Biochemist: The target is a bacterial antibiotic biosynthesis monooxygenase, or possibly one domain of it: MTAYNVVRMRVKEGREQDFIDRNWQVDPELMKGLKRISIVSTGDRNYCLIGEWEDAEAIAGAGPIMISALDTFRDTLEDLGLGTGVTEAMSGEAVIVGYGKGESP

The starting design is a 77-residue minibinder: SMSIPDQVEKFLEKKSDKEDVYFLLSFAVNGVDVVDRMAKFFKKRGDKEMVDITVDYYIKNAPNPTDEDIEMLEKLR

Co-folded model of the target and the binder:
Amino acid sequence: MTAYNVVRMRVKEGREQDFIDRNWQVDPELMKGLKRISIVSTGDRNYCLIGEWEDAEAIAGAGPIMISALDTFRDTLEDLGLGTGVTEAMSGEAVIVGYGKGESP
Amino acid sequence: SMSIPDQVEKFLEKKSDKEDVYFLLSFAVNGVDVVDRMAKFFKKRGDKEMVDITVDYYIKNAPNPTDEDIEMLEKLR
Repeated sequence: MTAYNVVRMRVKEGREQDFIDRNWQVDPELMKGLKRISIVSTGDRNYCLIGEWEDAEAIAGAGPIMISALDTFRDTLEDLGLGTGVTEAMSGEAVIVGYGKGESP
Repeated sequence: SMSIPDQVEKFLEKKSDKEDVYFLLSFAVNGVDVVDRMAKFFKKRGDKEMVDITVDYYIKNAPNPTDEDIEMLEKLR
């Protein structure tokens, strides 16, 4: 079953262009089971990275390579004040999958 | 080739600060064998705080934890 991860981040004032320029320059061959990454602007310097993966097993092992990606732009991020540093991250399997018009599985 | 728990343990040997562990756990929560290996890594180091963080994270965030898996992890702290 397709699985997803979400990483919420807030970019430091004045650093958004640097964040965008550096983001997601990881070799896709290193991301076993990754189908797609999107980085979404949600306002007030907030961004969400959304990863789509083949299954939960692929996500379970993805941490090390995802940290390598994070390290390329980590210094552009603010501490979120949650006790977990510059990211708020979660993941899991899809329980419902819907397809848009003109898209097929 | 190395198993996923072996790969994560090898990574922790190089980088294991608290922020990175939380980030790793957000992925590893999908595989109890990975979380178990992470907790065992910190237990071998005598790092009680990181064992507690790792076990607490799984209990709070795992989508469908079993009593057996929770008991296995609880034995580590």

Where do they meet?

Structural biologist: The structures here are computed, and each verdict on binding is a prediction drawn from the modeled interface, not a measurement. The target offers a helical stretch around A60, G63, P64, M66 and I67, with charged D71 and R74 farther along. Beside it lie strand residues N5, V7, A89 and S91, and a loop containing T84 and G85. The binder meets this surface with its first two helices and adjoining loops.

Biochemist: Taking that design as the reference, what does V34->E do in the binder's third helix?

Structural biologist: It is predicted to bind much worse. Valine and glutamate both just graze target A60, so the contacts don't explain the drop. Placing a charge near a nonpolar patch may be costly.

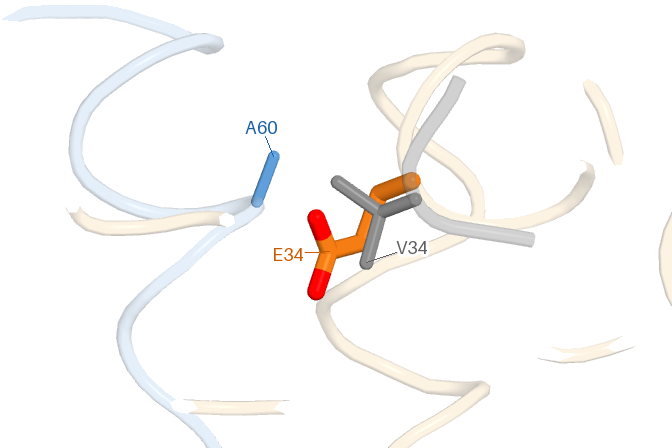
V34->E near target A60, with the old side chain in gray, the new one in orange and the target in blue. Dashes in these pictures mark polar contacts in a single prediction; the text counts only contacts that most of the models share.

Biochemist: And Y22->W, in the second helix?

Structural biologist: Predicted affinity is essentially unchanged. Either ring rests on target T84, so the larger one seems to find little extra surface, despite small shifts in neighboring contacts. The tyrosine stays.

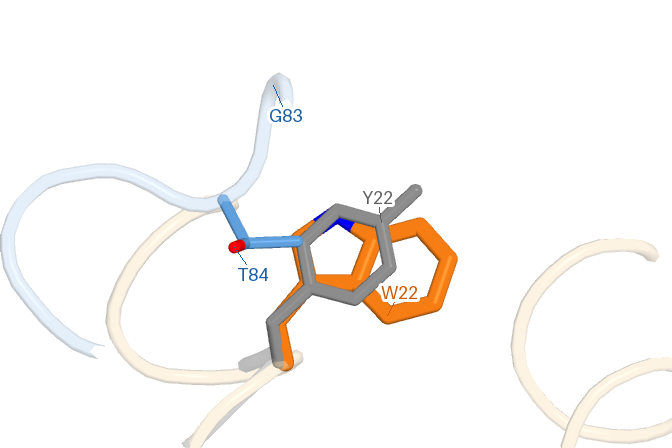
Y22->W with target G83 and T84.

Biochemist: What about L24->H, on the same helix?

Structural biologist: That comes out ahead in the prediction and becomes the reference. Histidine covers target G63, P64 and I67, just as leucine does. Elsewhere, binder K15 now touches target I67 and binder V34 settles against target A60. The gain may come from that adjusted fit more than from histidine's own chemistry.

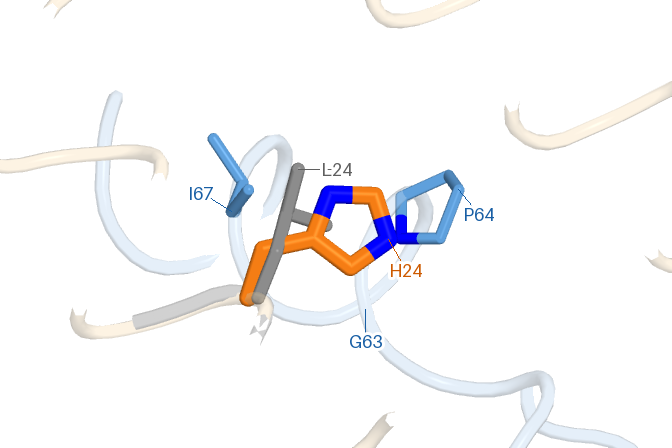
L24->H with target G63, P64 and I67.

Biochemist: With H24 in place, how does E19->Y fare?

Structural biologist: The predicted effect is strongly negative. At the start of the second helix, glutamate lies on target T84 and G85, near the like charge of D79. Tyrosine removes that repulsion and adds contact with target G83, which sounds helpful. However, binder K15 loses target I67, and binder N30 and V34 lose target A60, while binder I4 gains E57 and G61 on the target. A shift in overall seating might outweigh the local benefit. The reference stands.

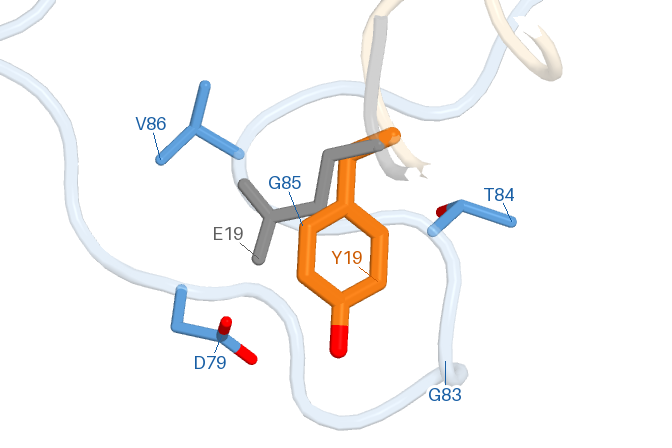
E19->Y with target D79 and the G83 to V86 stretch.

Biochemist: The next step is F27->Q, toward the far end of that helix.

Structural biologist: It scores about level with the reference and isn't kept. Phenylalanine touches target N5, I59, A62, G63 and M66. Glutamine still packs against I59 and M66, hydrogen-bonds to N5, and pairs its backbone with that of A60. Binder I4 moves closer to the target, while binder F23 loses target L70 and T87. Polar bonding appears to compensate for the lost packing.

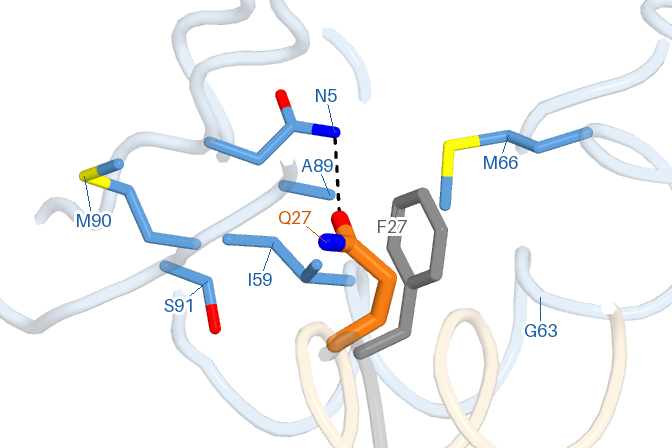
F27->Q with target residues including N5, I59 and M66.

Biochemist: What happens with I4->A, in the first helix?

Structural biologist: Predicted affinity is lower, so I4 remains. Both side chains only brush target G61, and the contacts offer no clear explanation.

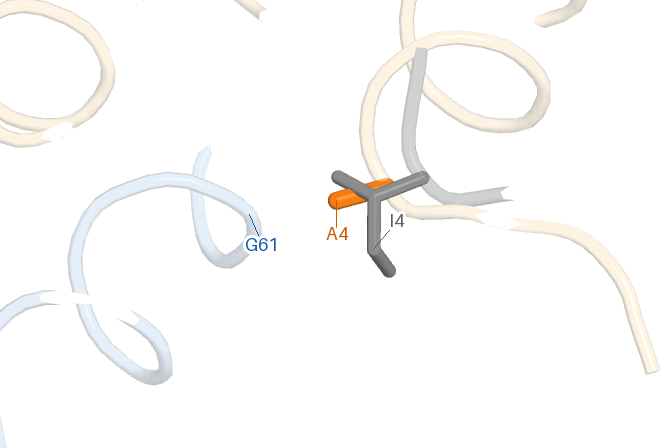
I4->A beside target G61.

Biochemist: Now a combination: Q7->I, K15->R, F27->Q and G31->V.

Structural biologist: Together they are predicted to bind better, and all four pass into the new reference. Binder position 7, previously without a steady partner, now touches target P64. In the loop after the first helix, R15 keeps lysine's salt bridge to target D71 but gives up contact with I67. Q27 again hydrogen-bonds to target N5. In the loop after the second helix, G31 hardly reaches the target, whereas valine covers its A56, E57 and A60.

Biochemist: Which mutation is responsible?

Structural biologist: This step can't separate them. Valine plausibly adds useful nonpolar surface, and binder I4 now lies on target E57, A60 and G61. But F27->Q alone draws I4 in the same way with no net predicted gain.

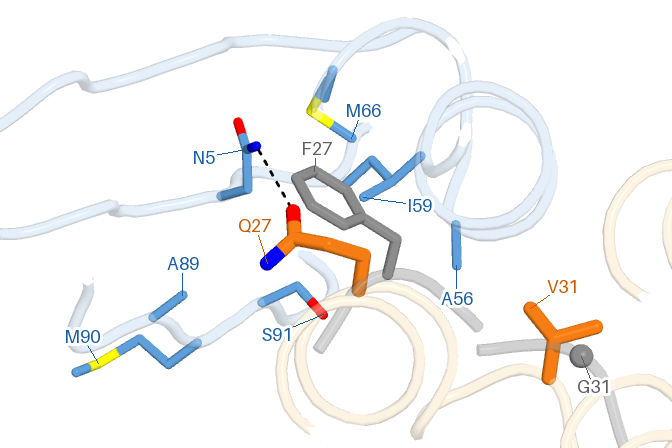
F27->Q and G31->V with target residues including N5, A56, I59 and M66.

Biochemist: From there, what do R15->Q, D20->E, Y22->F and V34->Y do together?

Structural biologist: They fall far behind in the prediction and are all dropped. Q15 has no steady contact, so its salt bridge to target D71 is gone. The longer E20 keeps target I67 and bridges to R74, but also approaches the like charge of D71. F22 still rests on target T84, and Y34 reaches target A60 and G61. Losing a positive partner for D71 while bringing an acid closer is a plausible cause, though no mutation is isolated.

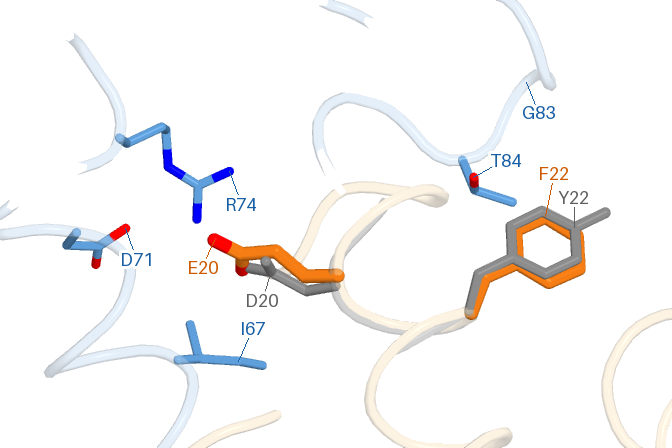
D20->E and Y22->F with target I67, D71, R74, G83 and T84.

Biochemist: How about I4->M, S26->E, Q27->S and N30->L?

Structural biologist: Predicted affinity drops sharply, and the reference holds. M4 loses target A60. E26 still hydrogen-bonds along the target strand, but the backbone-to-backbone bond with S91 disappears. The short S27 reaches neither N5 nor M66 on the target. L30 exchanges asparagine's hydrogen bonds to target S91 for packing on A56 and G92. The combined damage to this polar network may explain the result.

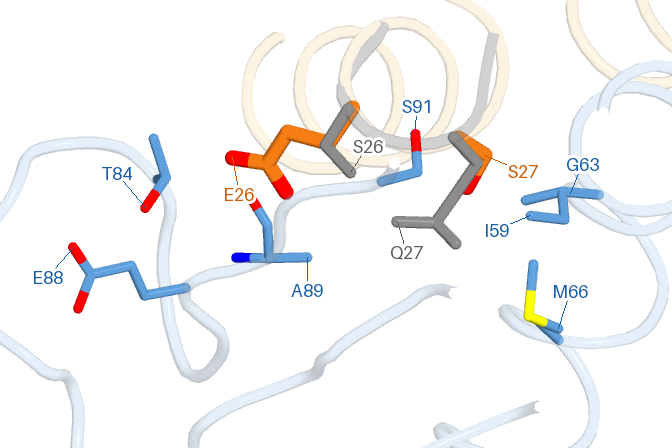
Q27->S and S26->E with target residues including I59, M66, A89 and S91.

Biochemist: What does I4->A do on the current reference?

Structural biologist: This time the prediction hardly moves, and I4 stays. Isoleucine touches target E57, A60 and G61, while alanine retains only A60. So the mutation is tolerated where it removes visible packing, yet costly in the earlier design, where it removes almost none. Contacts alone are a poor guide here.

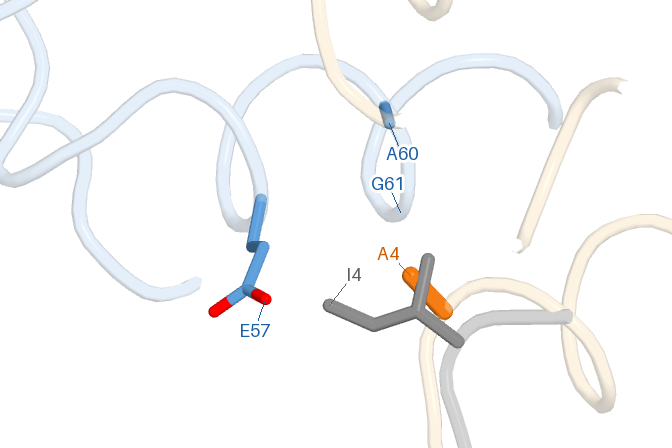
I4->A with target E57, A60 and G61.

Biochemist: And E19->Y in this background?

Structural biologist: Its predicted effect is now about neutral, and it isn't adopted. Tyrosine again adds target G83 to T84 and G85 and removes the repulsion with D79. Elsewhere, only binder I7's contact with target P64 is lost. This version may hold its seating better, which would explain why the earlier penalty is absent.

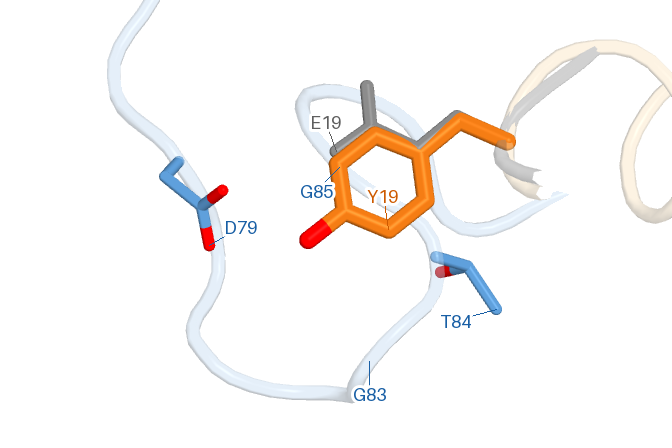
E19->Y with target D79, G83, T84 and G85.

Biochemist: What about F11->L, in the first helix?

Structural biologist: It scores far below the reference. Phenylalanine spans target P64 and I67, whereas leucine reaches only P64, and binder A28 also loses target A60. Being hydrophobic is apparently insufficient: the ring's breadth seems necessary to cover this patch. F11 is retained.

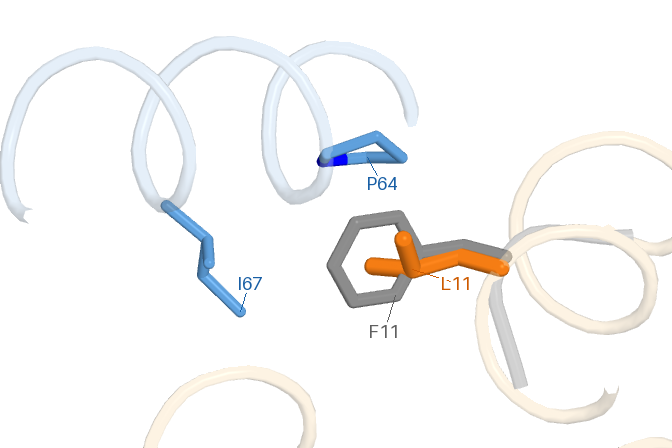
F11->L with target P64 and I67.

Biochemist: Suppose position 27 returns to its starting residue, with Q27->F.

Structural biologist: That is predicted to bind worse, so Q27 stays. The ring keeps target I59 and M66 and adds G63, but cannot make glutamine's hydrogen bond to N5. Binder F23 regains target L70 and T87, while binder S26 loses its backbone pairing with target S91, and binder I7 and D20 lose packing. Since the two residues tie in the earlier design, glutamine's advantage seems to depend on the mutations that arrive with it.

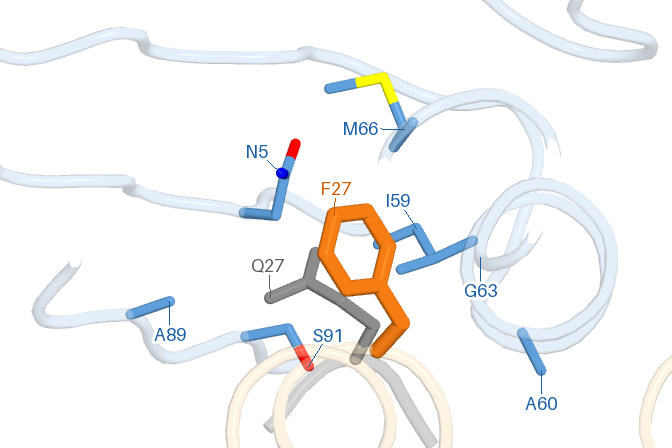
Q27->F with target residues including N5, I59, G63, M66 and S91.

Biochemist: And reversing a charge, with R15->E?

Structural biologist: The predicted effect is negative, and R15 remains. Arginine forms a salt bridge with target D71, despite the positive R74 nearby. Glutamate finds no steady partner. Binder E19 picks up a bridge to target R74, but apparently that doesn't compensate. This fits the idea that D71 favors a positive neighbor.

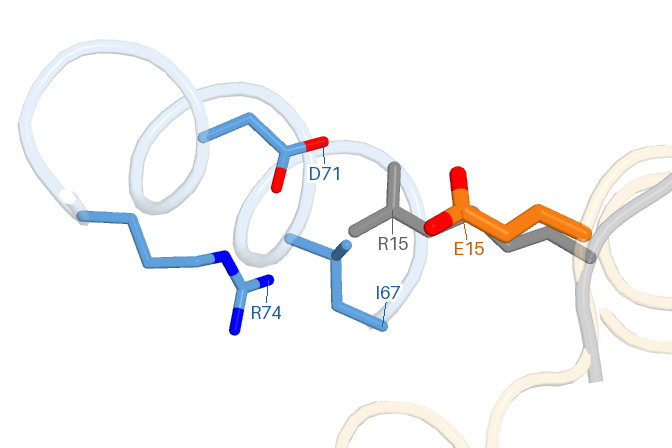
R15->E with target I67, D71 and R74.

Biochemist: What does H24->L do at this point?

Structural biologist: It scores above the reference and replaces it. Both residues lie on target G63, P64 and I67, and the only other contact change is binder I7 leaving target P64. Leucine suits a nonpolar surface, but that can't be the whole explanation, because histidine is favored in the starting design. The preference seems to depend on the surrounding residues, for reasons the contacts don't reveal.

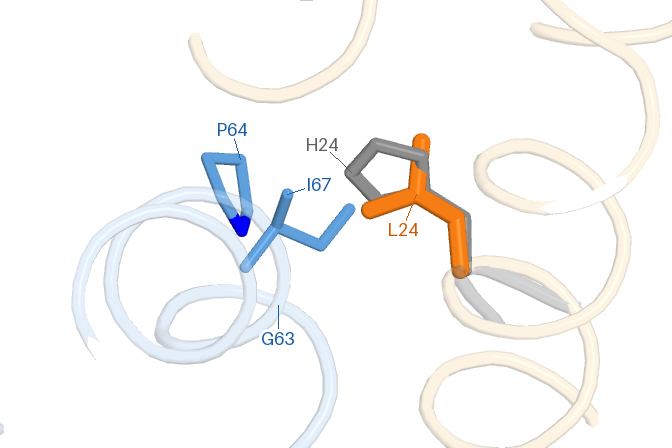
H24->L with target G63, P64 and I67.

Biochemist: Next come I4->L, F11->W, L24->K and Q27->E together.

Structural biologist: Predicted affinity is far lower, and none is kept. The model cannot place this variant reliably, so its new contacts are unknown. In the reference, all four positions pack against the target's helical stretch. Charges at 24 and 27 could be costly to bury, and tryptophan could crowd target P64 and I67, but those are guesses.

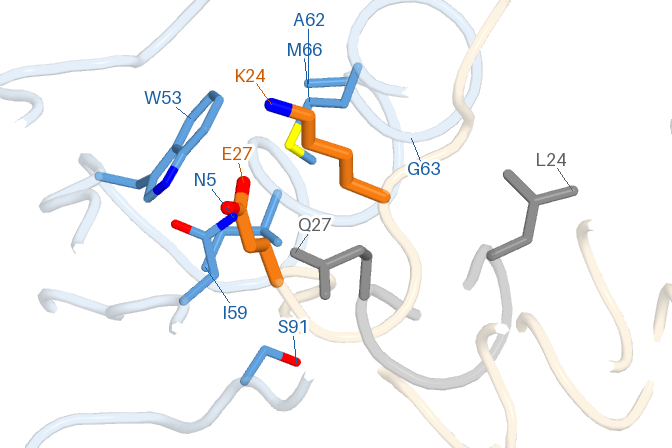
Q27->E and L24->K, laid onto the earlier design's pose, with target residues including N5, I59, G63 and M66.

Biochemist: And F23->Q, in the middle of the second helix?

Structural biologist: It comes out behind in the prediction. Phenylalanine joins the target's helix and strands by packing on V7, M66, I67 and A89. Glutamine keeps only I67 and adds a hydrogen bond to T87. Binder E19 gains polar contacts, but binder Q27 loses its bond to target N5, and binder S26 its backbone pairing with target S91. The ring probably both fills a hydrophobic hollow and steadies its neighbors, and it stays.

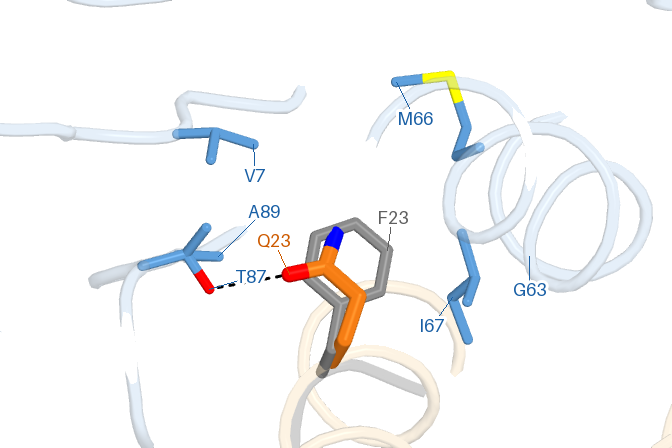
F23->Q with target V7, G63, M66, I67, T87 and A89.

Biochemist: Which design is best overall?

Structural biologist: The reference produced by H24->L: SMSIPDIVEKFLEKRSDKEDVYFLLSQAVNVVDVVDRMAKFFKKRGDKEMVDITVDYYIKNAPNPTDEDIEMLEKLR

It differs from the start by Q7->I, K15->R, F27->Q and G31->V, with leucine restored at 24. It is predicted to bind far better than the starting design, and its interface is modeled with confidence.

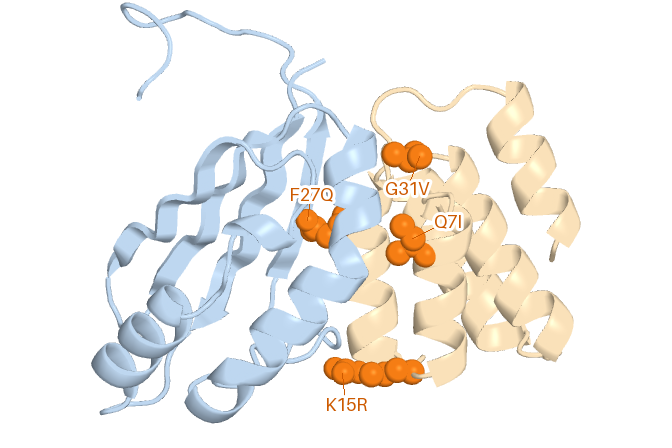
The final complex, with the target in pale blue, the binder in pale orange and side chains that differ from the start as orange spheres.

Biochemist: So what does this target want from a binder?

Structural biologist: The predictions favor a hydrophobic center with well-placed polar partners around it. Binder F11 covers target P64 and I67, binder F23 fills the space between helix and strands, and binder L24 lies alongside them in the final setting. They also favor a positive residue at 15 facing target D71, and glutamine at 27 bonding to target N5 once the accompanying mutations are present. Binder S26 and N30 bond to target S91, and binder V31 packs around target A60, though their separate contributions are untested.

The predictions disfavor leucine at 11, glutamine at 23, an acid at 15 and, at least in the starting design, an acid at 34. Larger rings at 19 or 22 bring no predicted gain. At positions 4, 19, 24 and 27, the predicted outcome changes with the background, so each choice there needs judging within the design that carries it.